# Minibinder design against a SAM-dependent methyltransferase from the Burkholderia cepacia complex

Target sequence: MAYVRELKKLPLPVGCARVPGAYWTPDAAFVDELVKFLCARPVLEVFAGNGYLAAQLAARGVRITATSLFAGHDAHERGVYYNVKELDAVAAVRQEGARHEVLLLSWPTVTPAALAAVEAWGPGRDVVFVGEVTDYAKGHLGGCATDEFFERLAFHHQFKSYKGTMLEAAMVGRLNRGQPGTIRQVT

Starting binder: HMTPEERKQKELKELRGQLSFMRFQERHYIRLLKNGEGDEAQNKYKLKRVQAYKKKVEARIREVEAQ

Predicted complex (target, then binder):
Amino acid sequence: MAYVRELKKLPLPVGCARVPGAYWTPDAAFVDELVKFLCARPVLEVFAGNGYLAAQLAARGVRITATSLFAGHDAHERGVYYNVKELDAVAAVRQEGARHEVLLLSWPTVTPAALAAVEAWGPGRDVVFVGEVTDYAKGHLGGCATDEFFERLAFHHQFKSYKGTMLEAAMVGRLNRGQPGTIRQVT
Amino acid sequence: HMTPEERKQKELKELRGQLSFMRFQERHYIRLLKNGEGDEAQNKYKLKRVQAYKKKVEARIREVEAQ
Repeated sequence: MAYVRELKKLPLPVGCARVPGAYWTPDAAFVDELVKFLCARPVLEVFAGNGYLAAQLAARGVRITATSLFAGHDAHERGVYYNVKELDAVAAVRQEGARHEVLLLSWPTVTPAALAAVEAWGPGRDVVFVGEVTDYAKGHLGGCATDEFFERLAFHHQFKSYKGTMLEAAMVGRLNRGQPGTIRQVT
Repeated sequence: HMTPEERKQKELKELRGQLSFMRFQERHYIRLLKNGEGDEAQNKYKLKRVQAYKKKVEARIREVEAQ
């Protein structure tokens, strides 16, 4: 069961200015590029934190439902920029997924929760990932999600306006197969 | 069709590229920790992870060189 909590509402900085307590603050150029990609499709965000990205997207007319876990997260205690529902990622997808067309993961924790959410979201449906990427072939060891997450998703688009460290990217992908851990040949 | 020597040299080039980037990442996290920049716990985790995989890549390079 999830409820929108009445937390202190923070004023939204113009131009995506950096905010205290955030792991990351989106660049306005990236947000504008993401809005174009979304093309008016409703968005479900998991790992939304204090809702800063959701607020910037909503300010640009995006229909977005933002969800996060609040426990152990100091940013929520200082307030939120958007109405963030208290749901873990899998629960969010199970409860809200059918009413949305894009799943957005922003800086998912280094746990199995990101892949589990994408599995519940299902194959053939767009997923936007923002965060640190793990790609052993390049020697890139990111701090988001798990190795299996990056093995199981096929990424086919990267947002050119995204600015970050050498490990960071914003990408669009989809779940490779409907069955985790099983490979079947079709004759 | 690559020869065995051509496959060996291609793999070494890729591994050396990975190692170079990992050494850059290692120096980066060491610097952040020394300067007290960013999240200390996350940077310690990232440093340990890079150092562990760097050792695996170094070992793989030695293995391929011996082929």

All structures and binding outcomes here were predicted by computation, and none was measured.

## 1. K46→N

Computed against the starting binder, K46→N came out about flat for binding. K46, on the binder's second helix, had formed a salt bridge with target E132 and packed against G143. The shorter, neutral asparagine only grazed target V110, G142 and G143. Elsewhere, binder R49 lost its hydrogen bond to target Y136, while binder Q42 picked up contact with V110. The salt bridge therefore seemed dispensable, or its loss was offset. The starting binder remained the current lead.

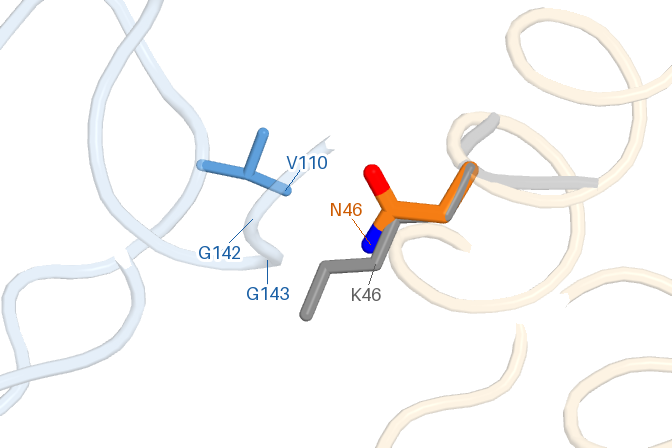
K46→N near target V110, G142 and G143, with the old binder laid onto the new pose, the old side chain gray, the new one orange and target residues blue. Only one of the repeated predictions is pictured each time, with dashes for its possible hydrogen bonds; the text follows the consensus of the predictions, so the two can differ.

## 2. R49→Y

With R49→Y built in, the binder was predicted to be a far looser partner. From the second helix, R49 had hydrogen-bonded to target T134, Y136 and the G142 backbone, packed against L141 and formed a salt bridge with D147. The variant could not be placed reliably on the target. A rigid, uncharged ring probably could not replace arginine's spread of hydrogen-bond donors. The edit was dropped.

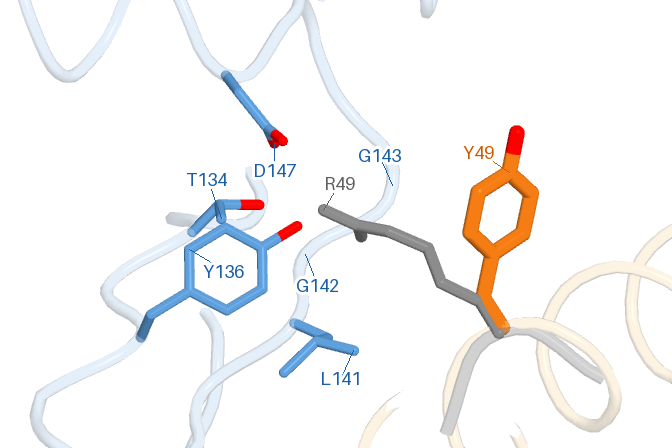
R49→Y, laid onto the earlier pose, with target T134, Y136, L141, G142, G143 and D147.

## 3. Q42→K

The predicted effect of Q42→K was an increase in binding. Neither glutamine nor lysine at this second-helix position touched the target consistently, so the contacts did not explain the gain. This design became the current lead.

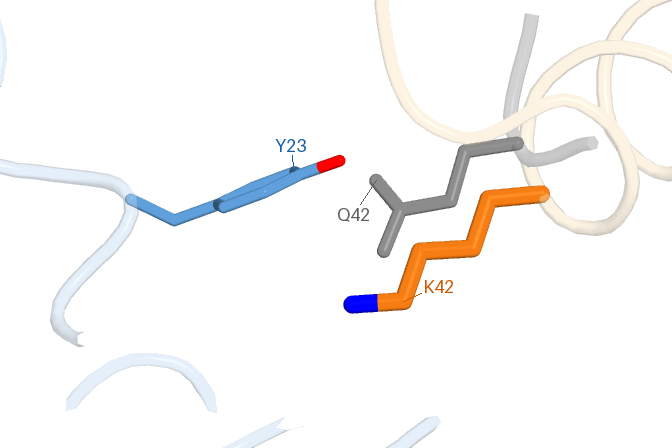
Q42→K, shown with target Y23.

## 4. M22→L

M22→L left the binder stronger in the prediction. On the first helix, methionine had packed against target G139, and leucine kept that contact while adding L141. Its branched, nonpolar end likely fitted better against the target's own leucine. The edit joined K42 in the current lead.

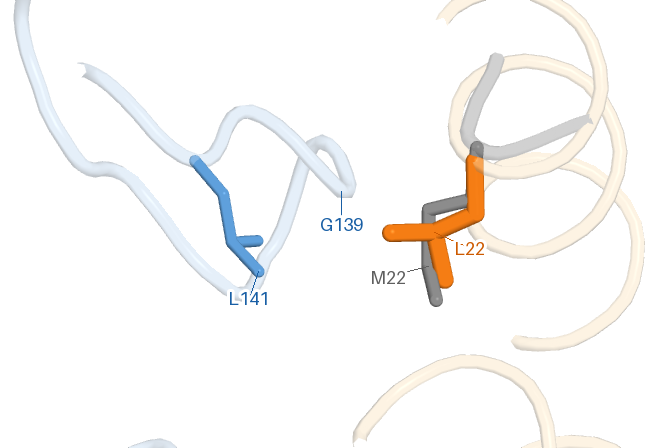
M22→L beside target G139 and L141.

## 5. R60→M

Introduced into the current lead, R60→M produced a large loss in predicted binding. R60, late in the second helix, had rested against target V186, whereas methionine made no lasting contact. Binder Y53 also lost its packing against target Q185 and V186 and its hydrogen bond to the V186 backbone, and binder R49 lost its bond to Y136. The long arginine may have helped hold the target's C-terminal tail against the binder. R60 was retained.

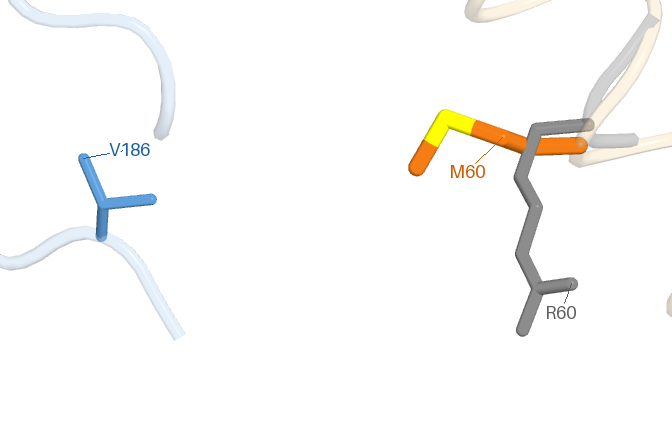
R60→M near target V186.

## 6. Q18→L/Y53→S

The Q18→L/Y53→S pair hurt predicted binding badly. Q18, on the first helix, had hydrogen-bonded to the backbone of target A137 and packed against A137 and G139. Y53, on the second, had covered target Y136, L141, Q185 and V186 and bonded to the V186 backbone.

No dependable bound arrangement emerged for the variant. Leucine has no side-chain hydrogen-bonding group and serine has little surface for packing, so either edit, or both, could have been responsible. Neither was kept.

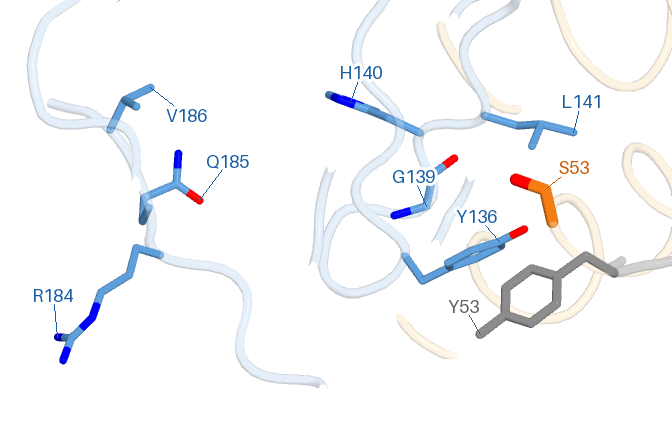
Y53→S with target Y136, G139, H140, L141, R184, Q185 and V186.

## 7. Y53→H

Against the current lead, Y53→H was computed to be strongly negative for binding. Histidine still packed against target Y136 and L141 but lost all of tyrosine's contacts with Q185 and V186. Binder L22 also came off L141, and binder R49 lost its hydrogen bond to Y136. The smaller ring apparently lacked the reach to span both the main site and the tail. Y53 stayed.

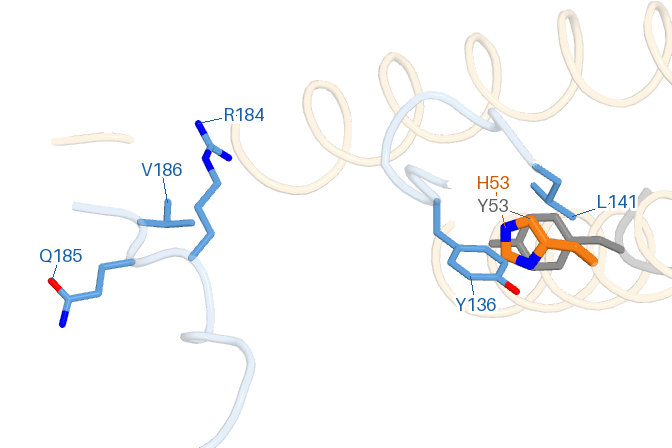
Y53→H among target Y136, L141, R184, Q185 and V186.

## 8. F21→Y/Y29→F

Given F21→Y/Y29→F, the binder was expected to hold the target much more loosely. Both positions lay on the first helix. F21 had packed against target H140, M166 and L167, and tyrosine kept H140 and M166 but traded L167 for G139. Y29 had only brushed target L141 and L167, and phenylalanine made no regular contact. Binder V50 also lost its packing against L141.

An added hydroxyl may have been awkward beside the nonpolar M166 and L167, but the two edits were not tested separately. The current lead was unchanged.

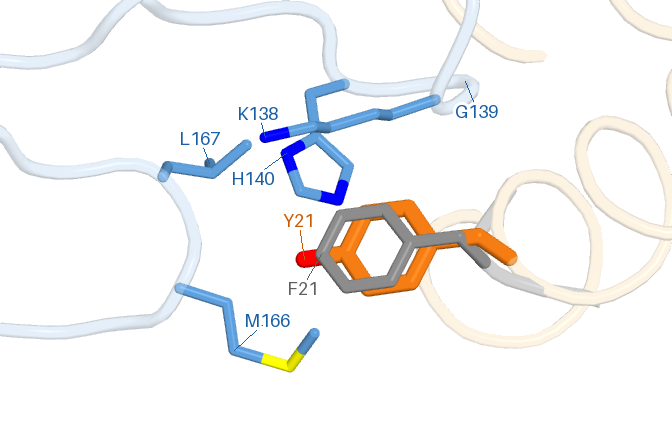
F21→Y with target K138, G139, H140, M166 and L167.

## 9. R49→I

For R49→I, the computed change in binding was a steep decrease. As with tyrosine at this position, the prediction offered no trustworthy placement of the binder. Isoleucine is short and nonpolar, with no way to reproduce arginine's bonds to target T134, Y136, G142 and D147. Together, the two substitutions suggested that packing against L141 was only a small part of this residue's role. R49 was kept.

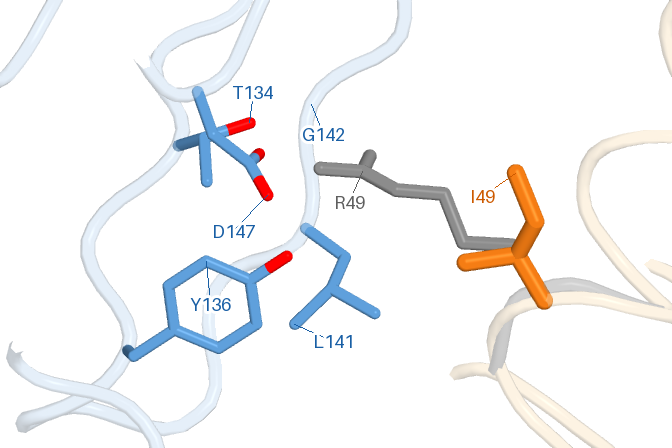
R49→I, laid onto the earlier pose, with target T134, Y136, L141, G142 and D147.

## 10. L15→A/L22→V

L15→A/L22→V made for a weaker binder in the model. Both edits shortened side chains on the first helix. Alanine lost the faint contact of L15 with target V186, and valine at 22 reached G139 but no longer L141. Binder Y53 gained a hydrogen bond to the backbone of target Y136 but let go of Q185 and V186.

The loss of L141 packing was consistent with the earlier benefit of leucine at 22, although trimming L15 may also have loosened the target's tail. Both leucines stayed.

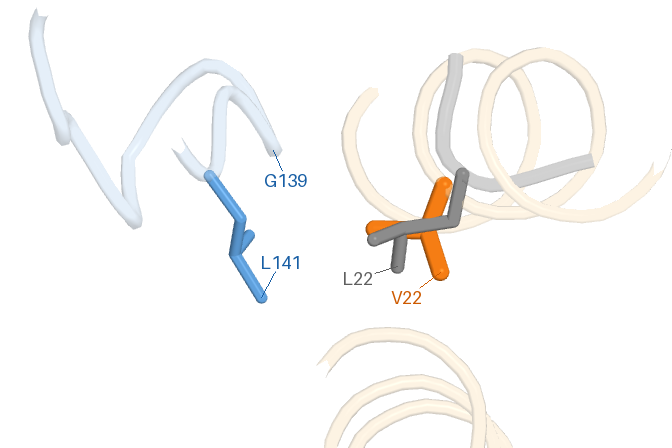
L22→V beside target G139 and L141.

## 11. F21→M/Y29→I

Added to the current lead, F21→M/Y29→I produced a predicted gain in binding. Methionine packed against target G139, H140 and M166, giving up phenylalanine's contact with L167. Isoleucine lost the light touch of Y29 on target L141 and L167. Elsewhere in the binder, F24 settled against target M166, and Q25 and K42 gained hydrogen bonds to the backbones of G139 and G143, respectively.

Tyrosine at 21 had touched the same target residues in design 8 with the opposite outcome, so those contacts alone did not explain the gain. A flexible methionine may have let the helix seat better, but the edits at 29 also differed. Both edits were carried into the current lead.

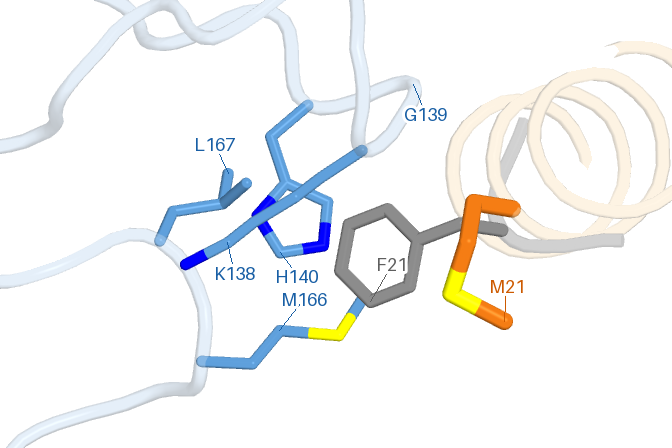
F21→M with target K138, G139, H140, M166 and L167.

## 12. V50→A

The V50→A edit was roughly neutral for predicted binding. Valine, on the second helix, had packed against target L141, which alanine scarcely reached. Binder L22, R49 and Y53 also lay against L141, which probably made this contact expendable. The current lead kept V50.

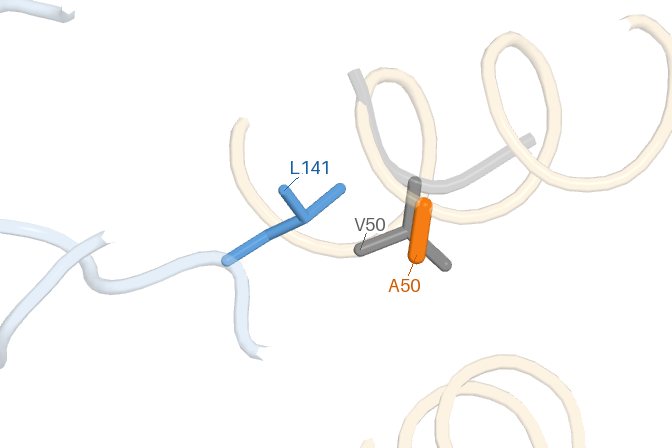
V50→A next to target L141.

## 13. K46→F

Compared with the current lead, K46→F was sharply negative for computed binding. Phenylalanine still packed against target G143 but could not form the salt bridge with E132. Binder K42 lost its hydrogen bond and packing at G143, and binder Y45 came away from target V110.

Asparagine had given up the same salt bridge at little cost, though in the starting binder. The likelier problem was therefore a bulky ring disturbing its neighbors along the target's glycine loop. The edit was discarded.

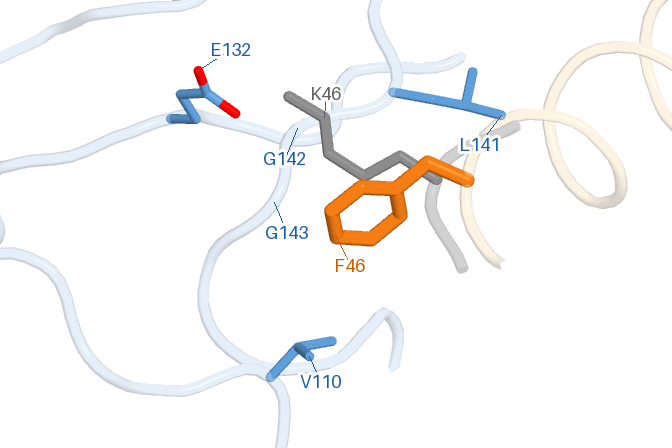
K46→F with target V110, E132, L141, G142 and G143.

## 14. F24→M

With F24→M in place, the binder was predicted to hold the target about as well as before. Both side chains packed against target M166 from the first helix, suggesting that this contact did not require an aromatic ring. F24 remained in the current lead.

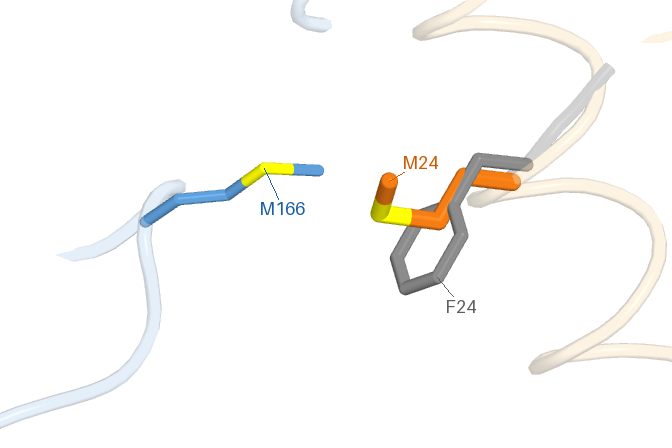
F24→M against target M166.

## 15. K46→P/R49→K

The modelled effect of K46→P/R49→K was a large decrease in binding. Proline lost the salt bridge to target E132 and barely reached G143, and binder K42 lost its hydrogen bond to the G143 backbone. Lysine at 49 preserved the D147 salt bridge and L141 packing, but none of arginine's hydrogen bonds to target T134, Y136 and G142.

Positive charge alone may have been insufficient at 49, but proline could also have distorted the second helix, so the cause remained uncertain. Neither edit was adopted.

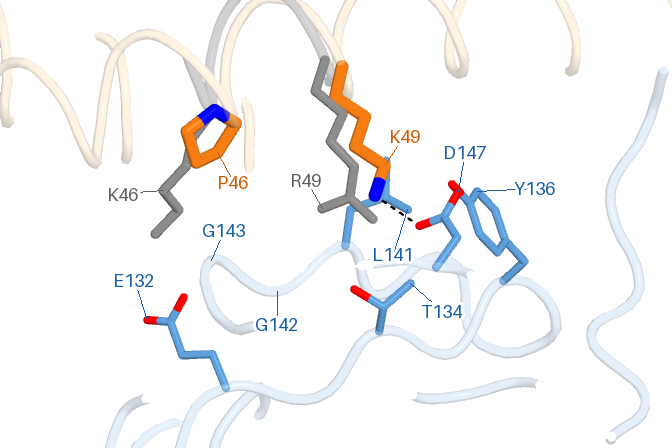
K46→P/R49→K with target E132, T134, Y136, L141, G142, G143 and D147.

## 16. M21→W/Y53→L

M21→W/Y53→L left the binder much weaker by prediction. Tryptophan kept methionine's contacts, added target L167 and hydrogen-bonded to the G139 backbone, and binder K46 gained packing against G142. However, binder L22 came off L141, F24 came off M166, and Q25 lost its bond to G139. Leucine at 53 retained target Y136 and L141 but lost Q185 and V186.

The large indole may have displaced its neighbors, while the missing tail contacts, which echoed Y53→H, might have been enough to explain the loss. Both edits were dropped.

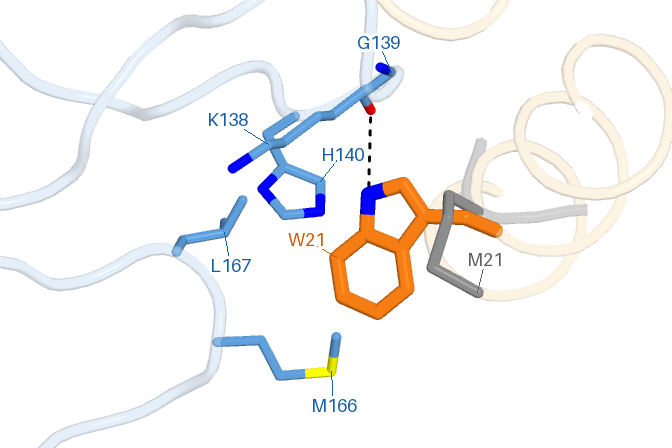
M21→W with target K138, G139, H140, M166 and L167.

## Final design

The best binder was design 11, carrying F21→M/M22→L/Y29→I/Q42→K. It was predicted to bind far better than the starting binder, with a confidently modelled interface.

Final sequence: HMTPEERKQKELKELRGQLSMLRFQERHIIRLLKNGEGDEAKNKYKLKRVQAYKKKVEARIREVEAQ

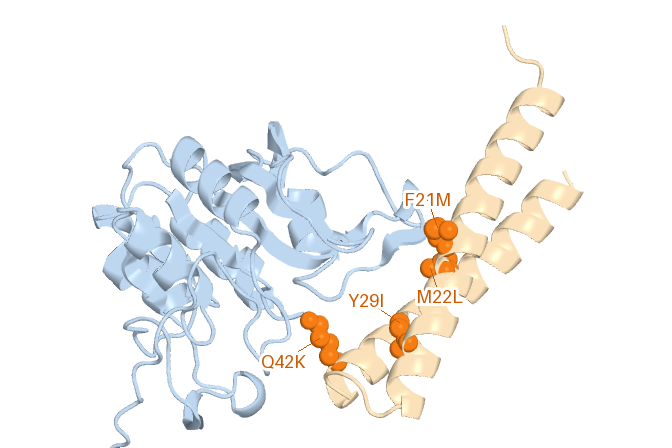
The whole final complex, with the target pale blue, the binder pale orange and the side chains that differ from the start as orange spheres.

## What the target wants

The predictions favored a binder that gripped target residues 136 to 143 with both helices. On the second helix, they favored arginine at 49 for the polar cluster of target T134, Y136, G142 and D147, and tyrosine at 53 to span Y136, L141 and the tail at Q185 and V186. R60 appeared to support that tail contact. Lysine was preferred to glutamine at 42, although its bond to G143 appeared only after later edits.

On the first helix, the predictions favored leucine at 22 against target L141, and methionine at 21 near H140 and M166, the latter tested only together with I29. Binder Q18 and Q25 supplied hydrogen bonds to the target backbone, though neither was tested alone. Binder positions 24 and 50 tolerated methionine and alanine, respectively.

The predictions argued against replacing R49 or R60, shrinking Y53, or putting a bulky ring at 46, where a small polar residue was tolerated. Proline at 46, tyrosine or tryptophan at 21, and shorter side chains at 15 and 22 fared poorly too, but were seen only in paired edits.